# A Walk Along Two Helices: Substitutions in a Minibinder for a Putative Pre-16S rRNA Nuclease

## The two partners and the site

The target was a putative pre-16S rRNA nuclease from Acidimicrobiia, possibly only one domain of the full protein. The binder was a 64-residue minibinder whose interface was built from two helices.

Target sequence: MTDRPGRLLGLDHGTRRIGVAISDSSQMIASPYAVLAADSVFEGIEAILHEEEIVGFVVGLPVSLSGDEGEPARAARRFAQELAERTGRPVELADERFTTKVAEAALIDAGMRREKRRDIRDKMAATVMLQTHLDSIR

Starting binder sequence: DREEELEREIYELWKAFGEAVDELFDKFDALGGGEENEEELERRLNRLMNRFMKRLRRVLRAFQ

This is the structural model for those sequences.
């Protein structure tokens, strides 16, 4: 491959916390990166943009299994729109129907109830979302 | 049907991952804190996350 499109940042938007994943510069592999507080998310994103060469974003879209969009999906769309406006970079929405809800149920059943383990959950959900997106565009 | 099989396999992968992470945290909680323990915990967590991603990608590829 002769093109190097640059790194993508994957964001799994939540009400209190945003899981963050990052791709390599060839957009082949996603890795866990960070967790940002929702009430200061754009400050966190700006800090990342100063440290990493991010060419675009992928925001998870939590729709129901029927494809209907509730408030979480509308919030994710508003966040994606504001993110594009603030950063001037492309933002794609990625379907999370099967990864986010299934993961939450399974992790509850696995006993990941302790709060200090939540960063791992949040980062991993973002990584799965971003990796699934990267695999779909190749 | 095929969607139900995919959901079941993804659920089992996440559950196995969650159990492994929880066990790892419990093990390191028993050892107490310290920079050495925190670095080792992080290394093992990274290995668990990488293994999980490898398995998940294999499952998703099988459904394509």
């Amino acid at each position: 491959m002769t093109d190097r499109p640059g790194r993508l940042l994957g964001l799994d938007h939540g009400t209190r916390r945003i899981g963050v994943a990052i791709s390599d510069s060839s957009q082949m592999i996603a890795s866990p990166y960070a967790v940002l507080a929702a009430d200061s998310v754009f400050e966190g994103i700006e800090a990342i943009l100063h440290e990493e060469e991010i060419v675009g974003f992928v925001v998870g879209l939590p729709v129901s299994l029927s494809g209907d969009e509730g408030e979480p999906a509308r919030a994710a769309r508003r966040f994606a729109q504001e993110l594009a406006e603030r950063t001037g970079r492309p933002v794609e929405l990625a379907d999370e129907r099967f990864t986010t809800k299934v993961a939450e149920a399974a992790l509850i059943d696995a006993g990941m109830r302790r709060e200090k383990r939540r960063d791992i959950r949040d980062k991993m959900a973002a990584t799965v979302m971003l990796q699934t997106h990267l695999d779909s565009i190749r | 049907d095929r969607e139900e099989e995919l959901e079941r396999e993804i659920y089992e992968l996440w559950k196995a991952f969650g159990e492994a992470v929880d066990e790892l945290f419990d093990k390191f909680d028993a050892l107490g804190g310290g920079e050495e323990n925190e670095e080792e915990l992080e290394r093992r967590l990274n290995r668990l996350m990488n293994r999980f991603m490898k398995r998940l990608r294999r499952v998703l590829r099988a459904f394509q």

Every statement about structure or binding here rests on computation, not on laboratory measurement, and whether any of these designs really binds is unknown.

The binder covered a mostly helical surface of the target. Its centre was apolar, formed by residues such as Val102, Ala103, Ala106, Leu107, Ile120, Met124 and Val128. Around this lay charged groups: Arg114, Lys116 and Arg117 on one side, with Asp109, Asp135 and Arg138 elsewhere. Phe98 and Thr99 sat in a loop just before Val102.

In the starting model, binder helix 1 supplied Ile10, Tyr11, Trp14 and Phe17 to the apolar surface, and Asp22, Asp26 and Asp29 to the basic residues. Binder helix 2 added Leu45, Met49, Phe52, Met53 and Leu56, mainly against target Ile120, Met124 and Val128. This starting design was the first reference, and each mutant was compared with the best design up to that point.

## The middle of helix 1 and its partners on helix 2

The first mutant combined Trp14Met and Lys15Tyr, neighbouring substitutions in the middle of binder helix 1. Affinity after Trp14Met and Lys15Tyr was predicted to stand below that of the reference, which was therefore kept. Trp14 had packed against target Ala103, Leu107, Met124, Ala125 and Val128, whereas Met14 met Val102, Ala105 and Ala106 in a different overall pose. Lys15 had made light contact with Ala106, Asp109 and Ala110, and Tyr15 made no lasting contact. Losing a positive charge near target Asp109 may have contributed, but the pair cannot be separated.

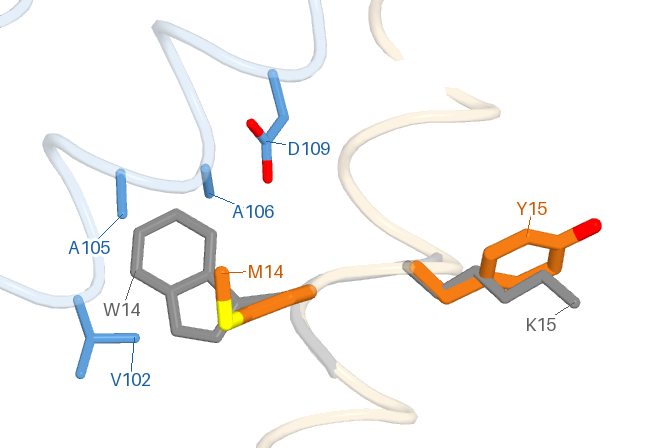
Trp14Met and Lys15Tyr, with the old side chains in gray, the new ones in orange, and target Val102, Ala105, Ala106 and Asp109 in blue; the old binder is laid onto the new pose. Here and below, any dashes link polar atoms that lie close in one sampled model; the discussion ignores those that don't recur across predictions.

The next mutant carried Glu3Met, near the start of binder helix 1, and Met49Gln, on helix 2. Probably, Glu3Met and Met49Gln left the binder holding the target more tightly, according to the prediction, and this mutant became the new reference. Met3 stayed in light contact with target Phe98, as Glu3 had been. Gln49 kept Met124 but gave up Pro32. Elsewhere, binder Ile10 moved from Val102 to Phe98, Tyr11 added Ala105, and the Trp14 side chain hydrogen-bonded to the backbone of Phe98. An apolar Met3 plausibly suited the aromatic Phe98 better than a charged glutamate did, though the separate effects of the two substitutions were not tested.

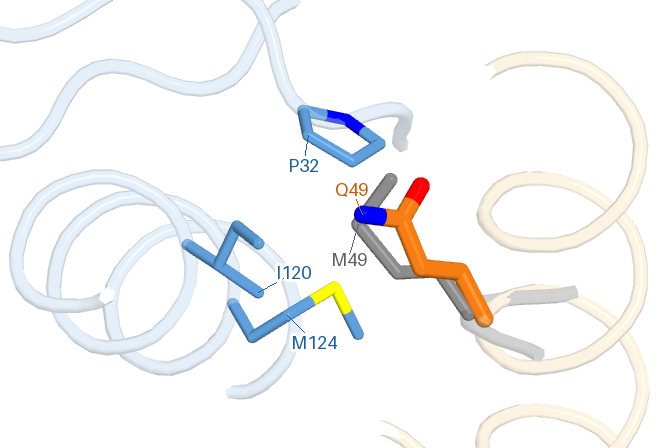
Met49Gln, shown with target Pro32, Ile120 and Met124.

Another mutant made a single substitution, Trp14Ala, at the centre of binder helix 1. The bottom line on Trp14Ala was poorer predicted binding, and the reference stayed in place. The indole's contacts with target Ala103, Leu107, Met124, Ala125 and Val128 disappeared, as did its hydrogen bond to the Phe98 backbone. Ala14 packed on Lys101 and Val102 in a shifted pose. Binder Phe17 also lost Ile120, while Gln49 gained Thr127 and Asp29 gained a salt bridge with Arg117. The likely reason was size: alanine offered far less apolar surface than tryptophan.

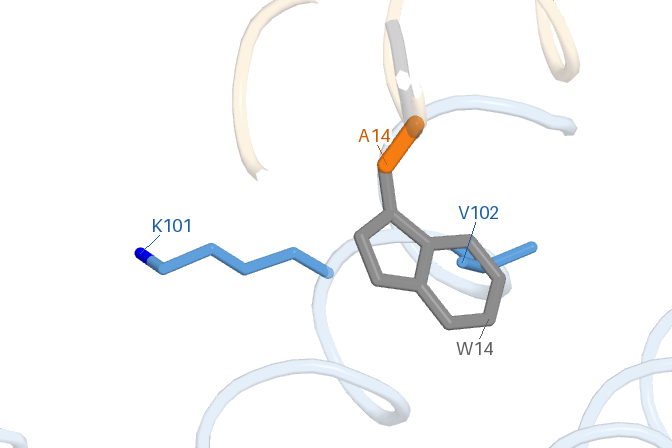
Trp14Ala, shown with target Lys101 and Val102; the old binder is laid onto the new pose.

Leu6Met and Phe17Leu were then made together, both on binder helix 1. The takeaway for Leu6Met and Phe17Leu was that predicted binding deteriorated, so the reference was unchanged. Met6 still packed on target Phe98, as Leu6 had. Phe17 had packed on Ile120 and Met124, but Leu17 only grazed Met124. Binder Met3 gained packing on Phe98, while Trp14 lost its hydrogen bond to that residue's backbone. The smaller, non-aromatic leucine probably covered less of the apolar surface, although Leu6Met could also have played a part.

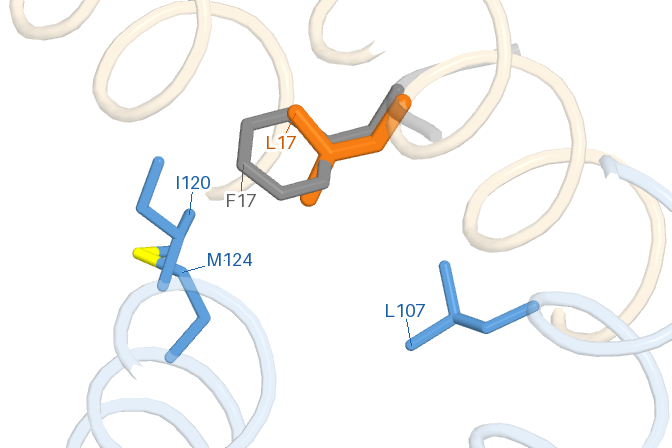
Phe17Leu, shown with target Leu107, Ile120 and Met124.

The following mutant paired Trp14Ala, on binder helix 1, with Leu56Phe, on helix 2. Predicted affinity following Trp14Ala and Leu56Phe turned out higher, and the pair was carried forward in a new reference. Ala14 now packed on target Ala103 and Leu107. Phe56 kept Leu56's contact with Val128 and added Gln131. Binder Ile10 exchanged Phe98 for Val102 and Ala103, and Phe17 reached Leu107, though Leu6 lost Phe98. Trp14Ala alone had been predicted to weaken binding, so the gain depended on Phe56 being present. Its larger aromatic side chain may have made up for the lost indole surface. Leu56Phe was not tested by itself.

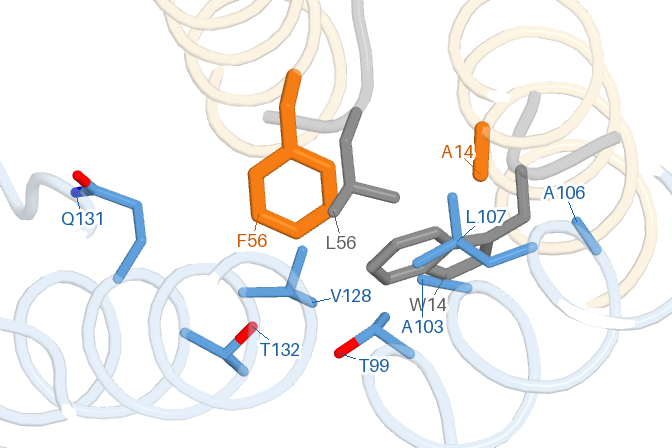
Trp14Ala and Leu56Phe, shown with target Thr99, Ala103, Ala106, Leu107, Val128, Gln131 and Thr132.

## The flank of helix 1 and the end of helix 2

Lys15Arg, on binder helix 1, was combined with Leu60Phe, near the end of helix 2. The Lys15Arg and Leu60Phe mutant looked, by prediction, like neither a better nor a worse binder than the reference, which was retained. Arg15 packed more firmly on target Asp109 and Ala110 than Lys15 had. Phe60 packed on Thr99, Thr132 and Asp135, where Leu60 had made only passing contact. The binder's Arg61 side chain also hydrogen-bonded to the backbone of Met28. These added contacts did not explain why the predicted affinity failed to rise.

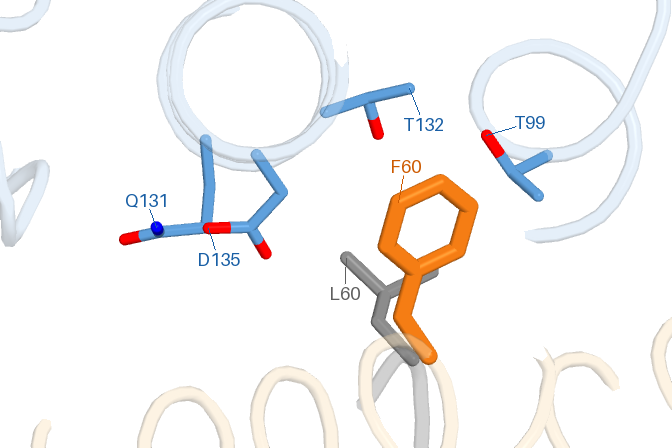
Leu60Phe, shown with target Thr99, Gln131, Thr132 and Asp135.

## Glu7, Asp26 and Leu45

Glu7Asp changed a residue near the start of binder helix 1. Affinity after Glu7Asp was predicted to stand far below that of the reference, which was kept. Glu7 had packed on target Val102. With Asp7 the modelling did not settle on a trustworthy placement, so no new contacts could be read. Aspartate carries the same charge on a shorter side chain, which suggests that reach mattered here.

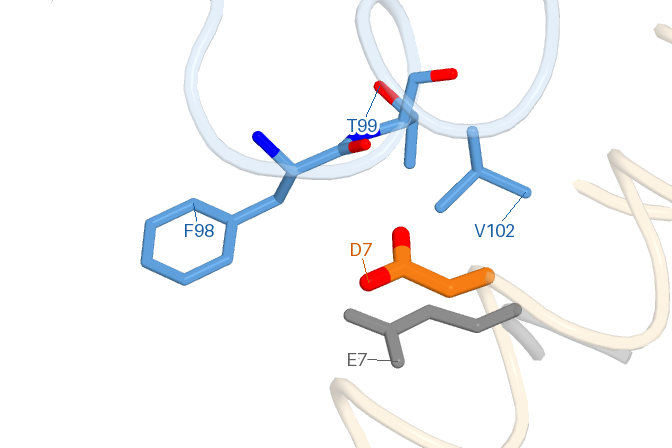
Glu7Asp, shown with target Phe98, Thr99 and Val102; the mutant is laid onto the earlier design's pose.

Asp26Thr changed an acidic residue further along binder helix 1. Probably, Asp26Thr left the binder holding the target far less tightly, by prediction, and the reference did not change. Asp26 had formed salt bridges with target Arg114 and Arg117. The Thr26 model gave no dependable pose to compare. Threonine is uncharged and cannot form those salt bridges, which was the likeliest cause.

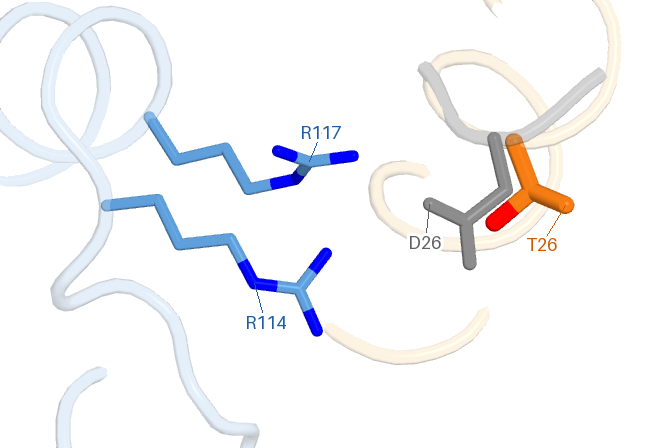
Asp26Thr, shown with target Arg114 and Arg117; the mutant is laid onto the earlier design's pose.

Leu45Val changed an apolar residue on binder helix 2. The bottom line on Leu45Val was much poorer predicted binding, and the reference stood. Leu45 had packed on target Ile120, but the position of Val45 could not be modelled with confidence. Valine is also apolar but smaller, so a loss of filling against Ile120 was a reasonable inference, if a surprisingly costly one.

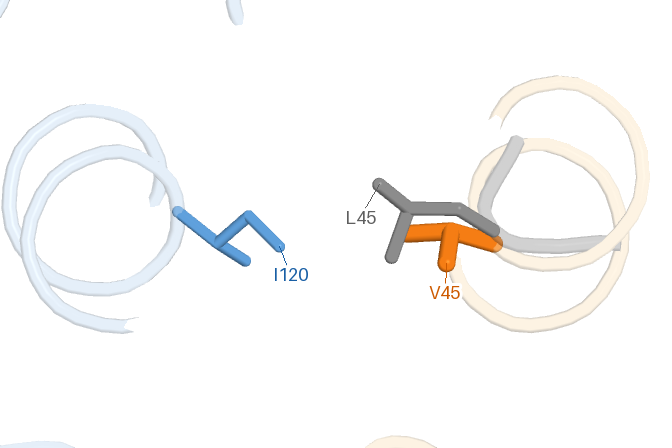
Leu45Val, shown with target Ile120; the mutant is laid onto the earlier design's pose.

## The apolar core across both helices

Phe52Tyr and Leu60Lys were introduced together on binder helix 2. The takeaway for Phe52Tyr and Leu60Lys was that predicted binding deteriorated sharply, leaving the reference as it was. Phe52 had packed on target Met124 and Val128, while Tyr52 held no lasting contact. Lys60 still brushed Thr99 and Thr132 but no longer met Gln131 or Asp135, and binder Phe56 lost Gln131. Tyrosine's added hydroxyl may have suited the apolar Met124 and Val128 poorly, though the share of each substitution remained unknown.

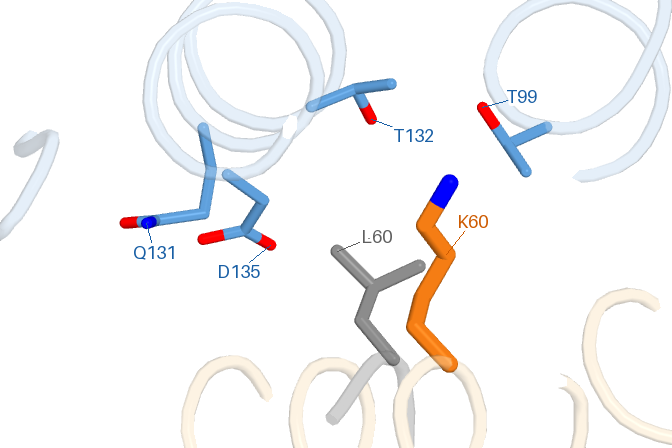
Leu60Lys, shown with target Thr99, Gln131, Thr132 and Asp135.

Ile10Asp and Phe25Tyr were made together on binder helix 1. Predicted affinity following Ile10Asp and Phe25Tyr turned out much lower, and the reference was retained. Ile10 had packed on target Thr99, Val102 and Ala103, but Asp10 only skimmed Val102. Tyr25 kept Arg117 and Ile120 and lost Lys116. Binder Tyr11 also lost its packing on Val102. A charged aspartate was probably a poor match for the apolar Val102 and Ala103, but Phe25Tyr was not tested apart from it.

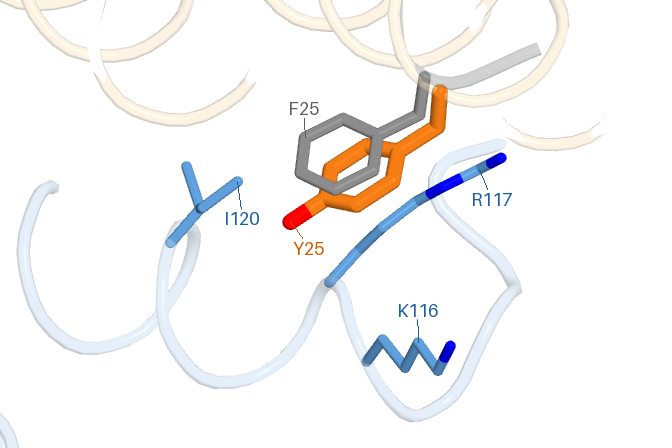
Phe25Tyr, shown with target Lys116, Arg117 and Ile120.

Ala14Ile, on binder helix 1, was combined with Leu45Arg, on helix 2. The Ala14Ile and Leu45Arg mutant looked like a far worse binder than the reference by prediction, and was not carried forward. Ala14 had packed on target Ala103 and Leu107, and Leu45 on Ile120. No reliable arrangement emerged for either new side chain. Arg45 would have set a positive charge against apolar Ile120, a plausible problem, but the effect of Ile14 could not be isolated.

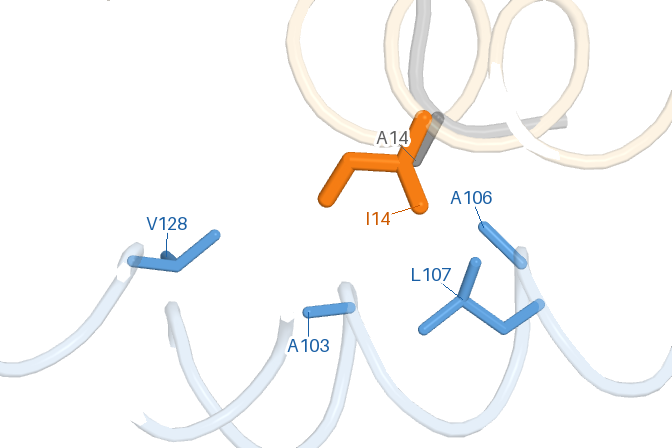
Ala14Ile, shown with target Ala103, Ala106, Leu107 and Val128.

Ala14Trp, on binder helix 1, was then paired with Lys54Arg, on helix 2. Affinity after Ala14Trp and Lys54Arg was predicted to stand below that of the reference, which remained in place. Trp14 kept target Ala103 and Leu107 and added Met124 and Val128. Residue 54 had no lasting target contact before or after. Meanwhile, binder Ile10 lost Ala103, Phe17 lost Leu107 and Phe56 lost Gln131. Arg57 gained a salt bridge with Asp135 but came close to the like-charged Arg138. The bulky indole may have disturbed neighbouring contacts now that Phe56 was present.

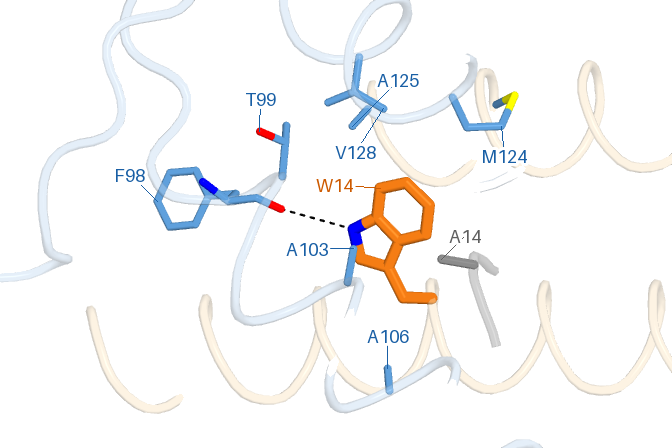
Ala14Trp, shown with target Phe98, Thr99, Ala103, Ala106, Met124, Ala125 and Val128.

## Polar and charged positions around the edge

Glu7Gln returned to the position near the start of binder helix 1. Probably, Glu7Gln left the binder holding the target more tightly, by prediction, and it was carried forward in a new reference. Gln7 kept the packing on target Val102, and its side chain gained a hydrogen bond to the backbone of Phe98. Binder Leu60 now packed on Gln131 and Asp135, while Tyr11 lost its packing on Asp109. Glutamine matches glutamate in length but carries no charge, which plausibly preserved the reach that aspartate lacked.

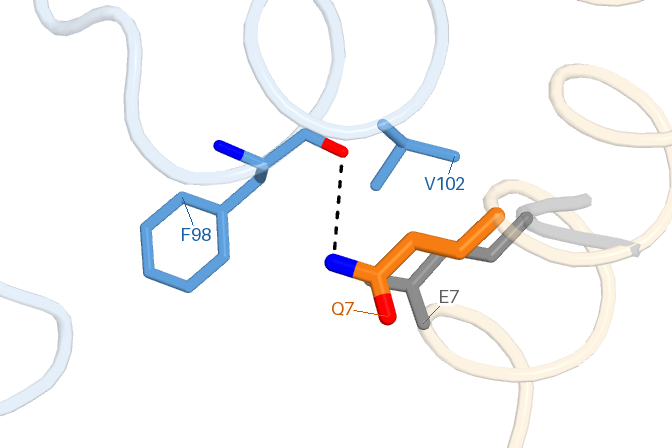
Glu7Gln, shown with target Phe98 and Val102.

Asp26Tyr, on binder helix 1, was combined with Arg57Tyr, on helix 2. The bottom line on Asp26Tyr and Arg57Tyr was poorer predicted binding, and the reference was kept. Tyr26 only touched target Arg117 lightly, without Asp26's salt bridges to Arg114 and Arg117. Tyr57 kept Arg57's packing on Ile29 and Gln131 and added a hydrogen bond to Arg138. The lost negative charge at position 26 was the more likely cause, in line with Asp26Thr, although the pair was not separated.

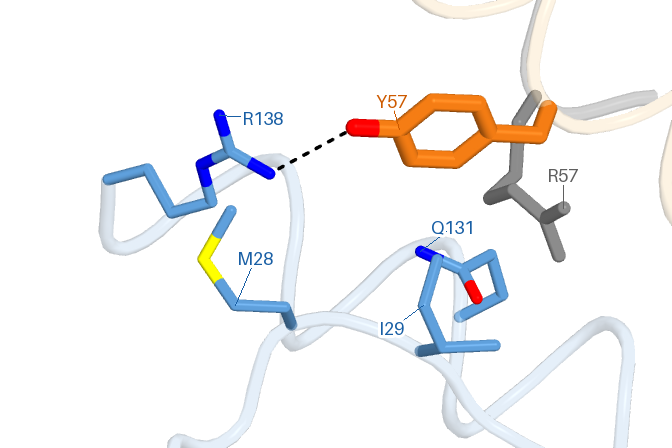
Arg57Tyr, shown with target Met28, Ile29, Gln131 and Arg138.

Glu19Asp, on binder helix 1, was joined by Gln64Arg, at the binder's final residue. The takeaway for Glu19Asp and Gln64Arg was that predicted binding held about steady, so the reference remained. Asp19 touched target Ala110 more lightly than Glu19 had. The Arg64 side chain gained a hydrogen bond to the backbone of Asp135, where Gln64 had made only slight contact with Asp135 and Arg138. A small loss may have offset a small gain, but the contacts did not settle the matter.

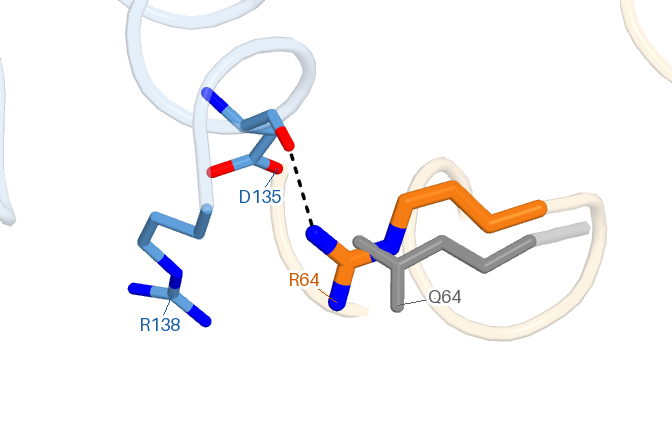
Gln64Arg, shown with target Asp135 and Arg138.

## The best design

The best design was the last reference, carrying Glu3Met, Glu7Gln, Trp14Ala, Met49Gln and Leu56Phe. It was predicted to bind far better than the starting design, with a confidently modelled interface.

Final binder sequence: DRMEELQREIYELAKAFGEAVDELFDKFDALGGGEENEEELERRLNRLQNRFMKRFRRVLRAFQ

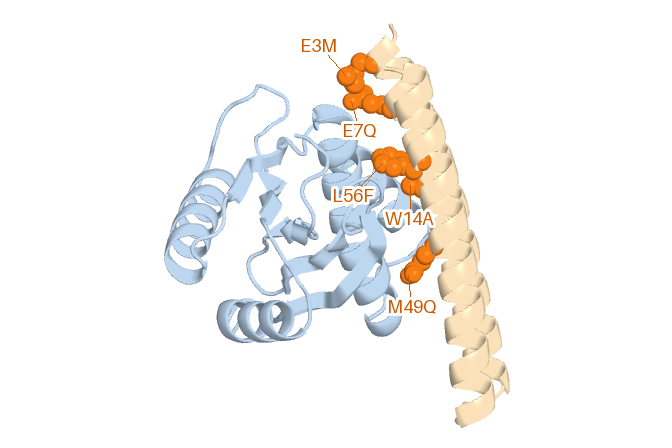
The whole final complex, with the target in pale blue, the binder in pale orange, and the side chains that differ from the start as orange spheres.

## What this target wants from a binder

The predictions favoured an apolar core carried by both helices. On binder helix 1, Ile10 faced target Val102 and Ala103, and Phe17 faced Leu107, Ile120 and Met124. On helix 2, Leu45 met Ile120, while Phe52 and Phe56 covered Met124, Val128 and Gln131. Leu45 had the clearest support, since valine alone was predicted to be far worse. The cases for keeping Ile10, Phe17 and Phe52 were weaker, because their replacements were tested only alongside other changes.

Position 14 depended on its surroundings. Alanine was predicted to be worse with Leu56 but better once Phe56 accompanied it, and restoring tryptophan beside Phe56 was then unfavourable. The two positions are best chosen together.

At position 7, the predictions favoured a side chain of glutamine's length, uncharged and able to hydrogen-bond to the Phe98 backbone; the shorter aspartate was strongly disfavoured. At position 26, they favoured a negative charge facing target Arg114 and Arg117. Threonine alone was far worse there, and tyrosine was worse in a pair.

Some positions seemed more tolerant. Lys15Arg with Leu60Phe, and Glu19Asp with Gln64Arg, left predicted affinity about level, although opposing effects within a pair could have been hidden. Glu3Met and Met49Gln helped as a pair, with credit unassigned.

The main things to avoid were polar or charged groups against the apolar centre, undersized side chains facing Ile120, and loss of the acid facing Arg114 and Arg117. Extra contacts alone were a poor guide: several mutants gained them without any predicted improvement.